The most distinctive residue at this site is the histidine right after the target's first methionine. The target is the hydrogenase maturation factor HypA from a Marinimicrobia bacterium, a member of a family that delivers nickel to hydrogenases.

Target sequence: MHELTIAQNIISIVEEEVAKQSNSGTVKKIFFKAGKMHAIIPESLQFGFKVLKKESRIVDKATLEIDEIPLRIKCKRCGLEKNIEEPMFYCSKCNSFDIEIISGMDMFVESIEYEDEIDKEEGEDTV

Starting minibinder, 64 residues: GKKIKVYVLWQFLGEVPGKYVVLFVFRIEENGEIKADYLQVVEDDKEEAKEAFEFLKEEFKKLQ

All structures and outcomes here are computed, and nothing has been measured in a lab. The binder starts with three strands lying across the target's helical H2, N9, M37 and H38 and its loop residues P87, M88, F89, Y90 and F97. Changes are always to the binder, and each mutant is built on and compared with the running best.

## Mutant 1

F12Y/E29F/V42L is predicted to impair binding severely. Binder F12 had rested on target M88 and V42 on target F97, while E29 only grazed target T5. All three side chains grow, but the mutant has no reliable docked structure to show which causes trouble.

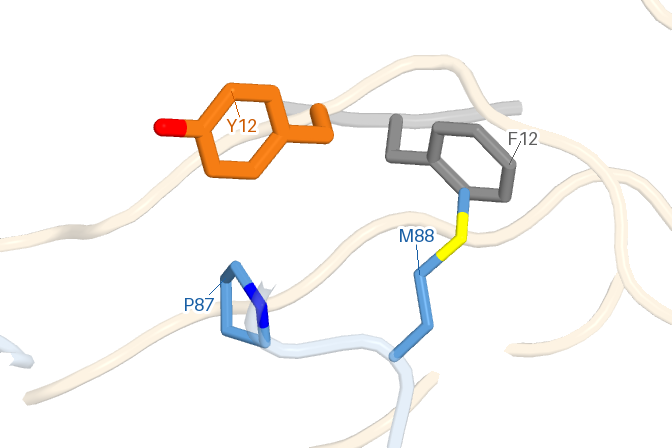
F12Y near target P87 and M88, with the old side chain gray, the new one orange and target residues blue. Dashes in these pictures mark polar contacts in a single prediction; some don't hold up in repeat predictions, and the text doesn't count them.

## Mutant 2

With E29Q/K35E/V42A, predicted affinity falls sharply. Alanine offers less surface to target F97, and the other changes alter charge at positions with little target contact. Again the complex cannot be placed with confidence, so the cause stays open.

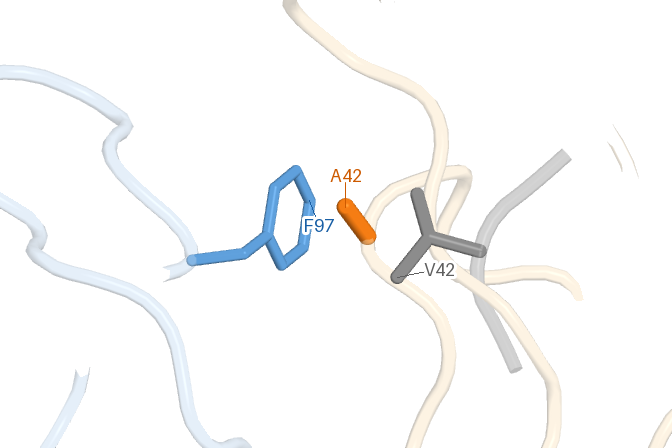
V42A beside target F97, laid onto the earlier design's pose.

## Mutant 3

G14K/V16I/L23S is predicted to improve binding greatly. On strand 1, K14 forms a salt bridge with target E86 where glycine had no steady contact, and I16 keeps valine's partners, target M88, Y90 and F97. On strand 2, S23 trades leucine's packing against target P87 and F89 for a hydrogen bond to the P87 backbone.

The new polar contacts plausibly help, though no change is tested alone. All three carry forward as the running best.

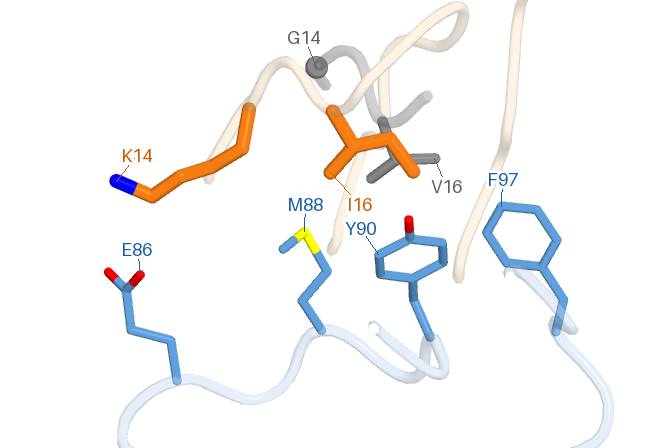
V16I and G14K with target E86, M88, Y90 and F97.

## Mutant 4

Y7L/L9W/Q40Y lowers predicted affinity by a wide margin. Binder L7 still touches target H2, and Y40 keeps the hydrogen bond to the target's F89 backbone while reaching F97. However, W9 sits against target A39 instead of H38, and neighbouring binder W10 loses its bond to the target's M37 backbone. The bulky indole may be disturbing strand 1.

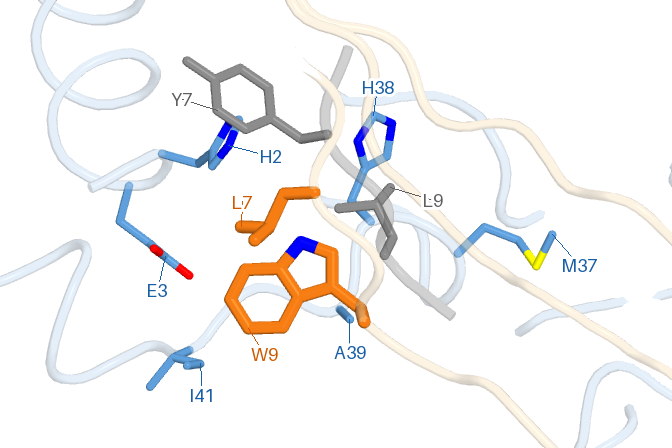
L9W and Y7L near target H2, M37, H38 and A39.

## Mutant 5

For R27L/K35Q/Q40A, predicted affinity drops steeply. Binder R27 had hydrogen-bonded to target H2 and to both the side chain and backbone of H38, whereas leucine hardly reaches either histidine. A40 gives up glutamine's bond and packing with target F89, and K35 had little contact to lose. Removing two polar anchors at once is the likely cost.

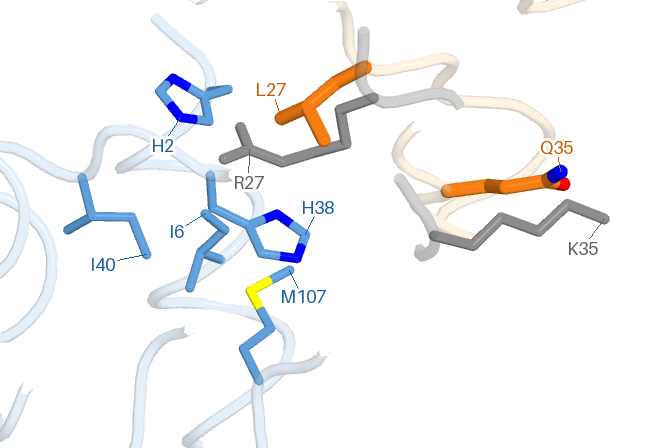
R27L and K35Q near target H2, I6 and H38.

## Mutant 6

L13M leaves predicted affinity essentially unchanged. Neither side chain makes steady target contact from this strand 1 position, which fits a neutral swap. The running best keeps leucine.

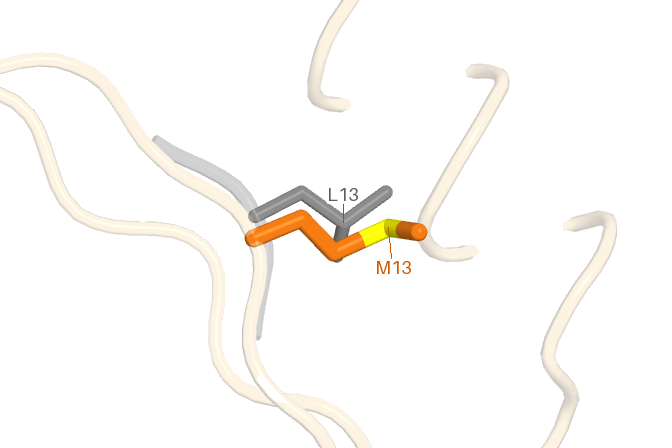
L13M, with no target residue close enough to draw.

## Mutant 7

F12L is predicted to bind about as well as the running best. The binder's phenylalanine touched target E86, P87 and M88, while leucine keeps only P87. The ring seems dispensable here, but the change is not kept.

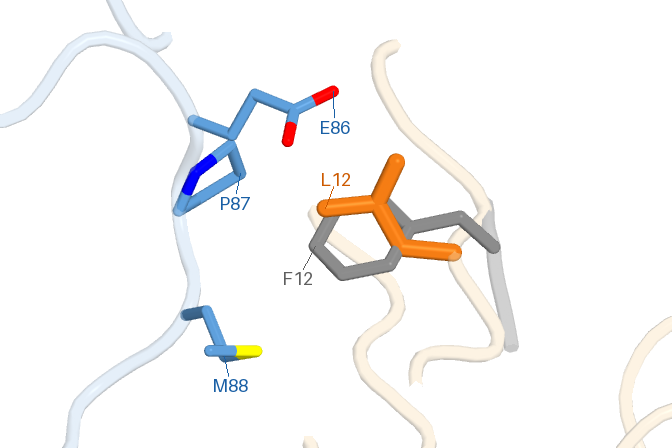
F12L beside target E86, P87 and M88.

## Mutant 8

W10Y/E29N/G32L is predicted to impair binding heavily. Binder Y10 packs against target M37 and P87 but lacks tryptophan's bond to the M37 backbone. N29 and L32 lose their predecessors' faint contacts with target T5 and N9. Position 32 is in a loop, where glycine may allow a backbone shape that leucine resists.

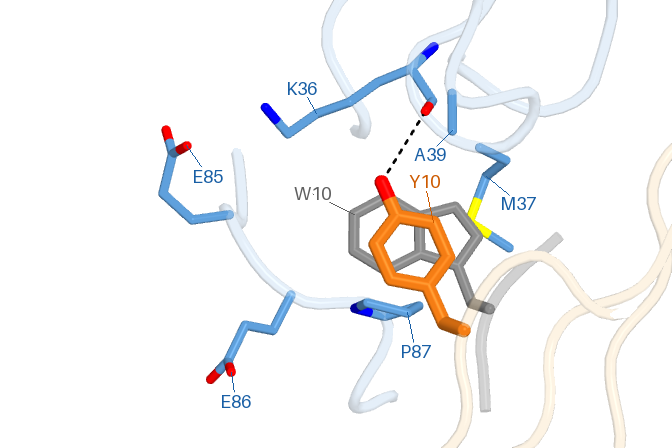
W10Y among target M37, A39, E86 and P87.

## Mutant 9

Predicted affinity falls a long way with K14I/E29R/G32A. Binder I14 exchanges the salt bridge to target E86 for contact with M88, R29 gains a hydrogen bond to target N9, and A32 just brushes target I13. The lost bridge or the replaced loop glycine could outweigh the new contacts, but their effects cannot be separated.

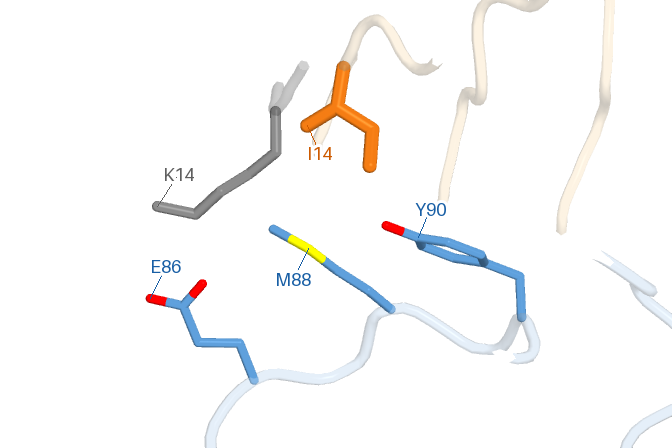
K14I near target E86, M88 and Y90.

## Mutant 10

L9F alone is predicted to impair binding strongly. The ring keeps leucine's contact with target H38 and adds M37, but binder R27 loses its hydrogen bond to the H38 side chain. Together with the earlier tryptophan, this suggests that an aromatic at position 9 crowds its neighbours.

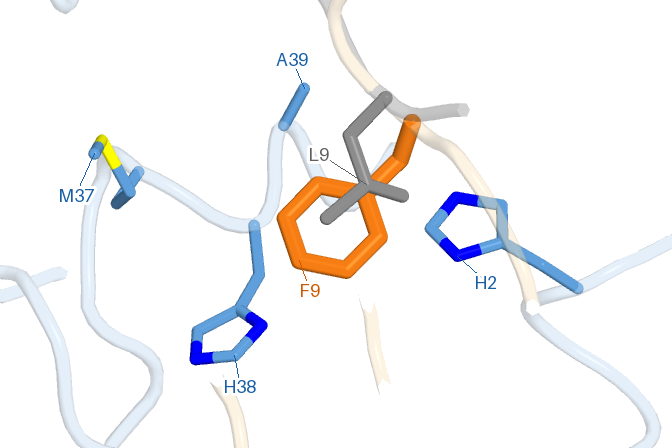
L9F near target H2, M37, H38 and A39.

## Mutant 11

W10Y/F12I/K46E holds predicted affinity roughly level. Binder Y10 again lacks the bond to target M37 but packs on M37, A39 and P87. I12 covers target P87 and M88, and helix position 46 stays off the interface. Tyrosine is evidently tolerable at 10, which shifts suspicion in mutant 8 toward its other changes. Nothing is carried forward.

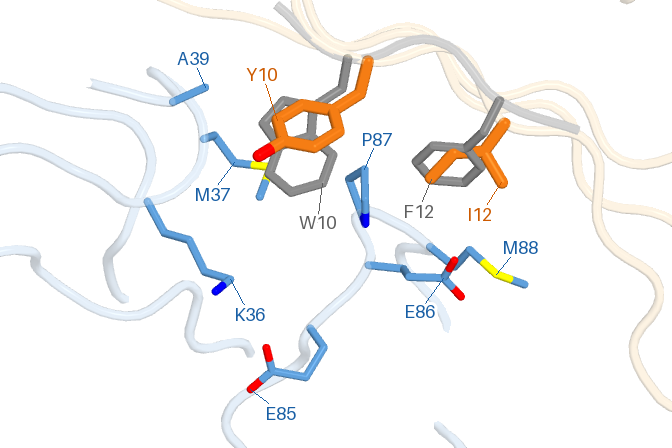
W10Y and F12I near target M37, A39, P87 and M88.

## Mutant 12

With W10Y/K14F/E29Y, predicted affinity rises. Binder F14 gives up the salt bridge and lies against target M88 and Y90. Y29 packs on target H2 and T5 and hydrogen-bonds to H2, where glutamate barely reached T5. Y10 retains target M37 and P87.

Since W10Y has brought no gain in other combinations, the rings at 14 and 29 are the likelier contributors. All three changes enter the running best.

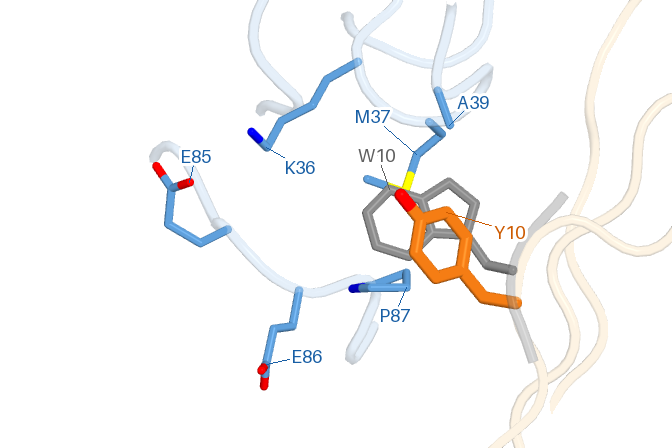
W10Y beside target M37, A39, E86 and P87.

## Mutant 13

V21A makes no clear difference to predicted affinity. Alanine still touches target F97 from strand 2, and binder F14 and K19 now reach that ring too, perhaps compensating for the smaller side chain. Valine stays.

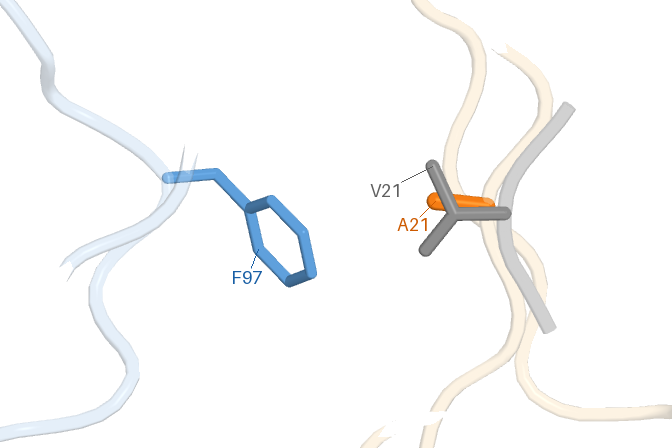
V21A next to target F97.

## Mutant 14

F12L, now on the newer background, is predicted to improve binding. Both side chains contact target P87 and M88, so the contacts do not explain the gain. The same change was neutral beside binder W10 and K14, and leucine may simply fit better between Y10 and F14. It joins the running best.

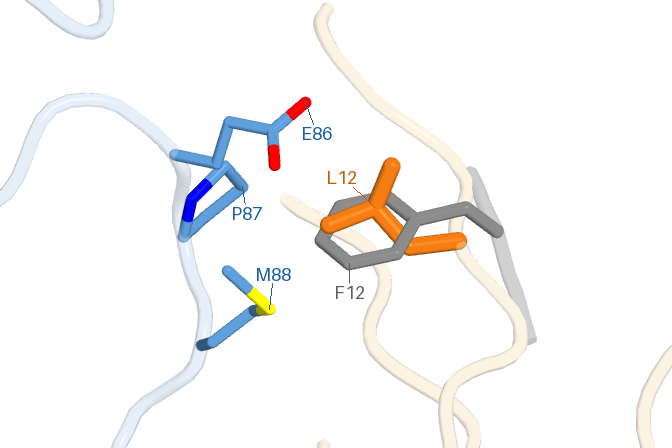
F12L with target E86, P87 and M88.

## Mutant 15

F14L sends predicted affinity sharply down. Leucine keeps target M88 but loses Y90, and binder I16 loses target N95. Isoleucine at 14 also reached only M88, suggesting that a nonpolar residue here needs enough reach to span M88 and Y90.

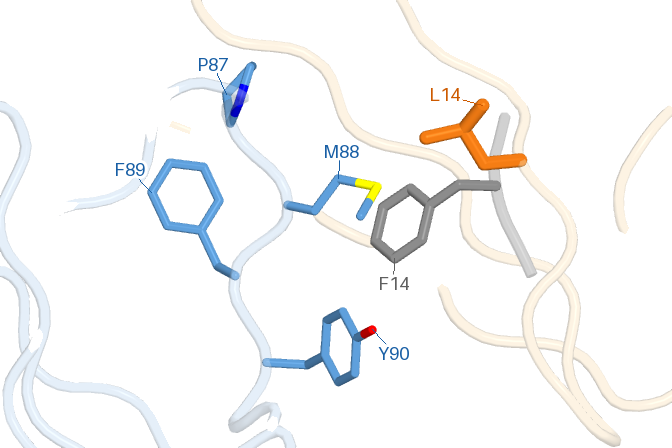
F14L near target M88, F89 and Y90.

## Mutant 16

S23Y/K35R/A36S is predicted to impair binding drastically. Binder S23 had bonded to the target's P87 backbone, A36 had packed against target H38 and M105, and K35 only skimmed H38. Tyrosine may be too large and serine too polar for these places, but no dependable pose is available to check.

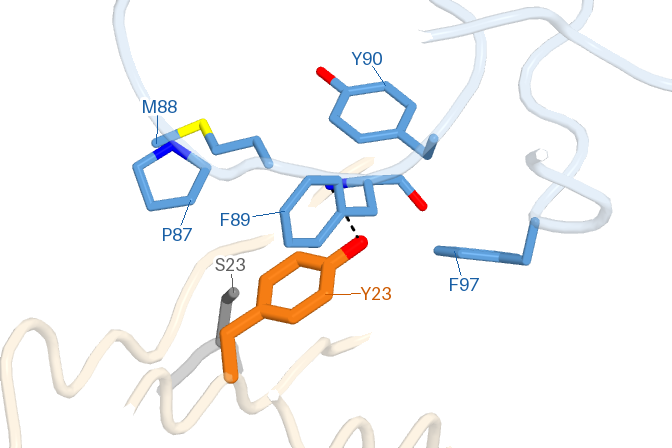
S23Y near target P87, M88, F89, Y90 and F97.

## What the target wants

The best design overall is mutant 14, which carries W10Y/F12L/G14F/V16I/L23S/E29Y relative to the start. Its modelled interface is confident and its predicted affinity far higher.

Final sequence: GKKIKVYVLYQLLFEIPGKYVVSFVFRIYENGEIKADYLQVVEDDKEEAKEAFEFLKEEFKKLQ

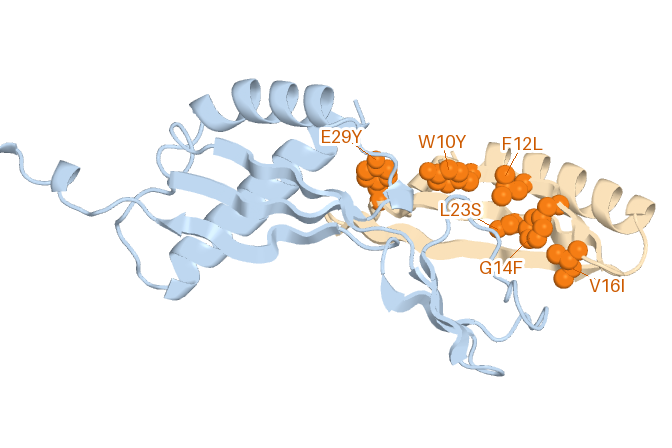
The final complex, with the target pale blue, the binder pale orange and side chains that differ from the start as orange spheres.

Along the target's loop, the predictions favor a mostly nonpolar strand 1: Y10 on M37 and P87, L12 on P87 and M88, F14 across M88 and Y90, and I16 on Y90 and F97. Single changes support the choices at 12 and 14 directly. Binder V25, Y38 and V42 add packing on target F89 and F97.

The favored design also has polar anchors, although these were only changed in groups. Binder S23 and Q40 bond to the target's backbone at P87 and F89, R27 holds target H38, and Y29 meets target H2.

The predictions argue against aromatics at binder position 9 and against leucine at 14 and, less certainly, against replacing G32, stripping the polar anchors or putting a large ring at 23. Positions 13 and 21 appear to tolerate modest swaps.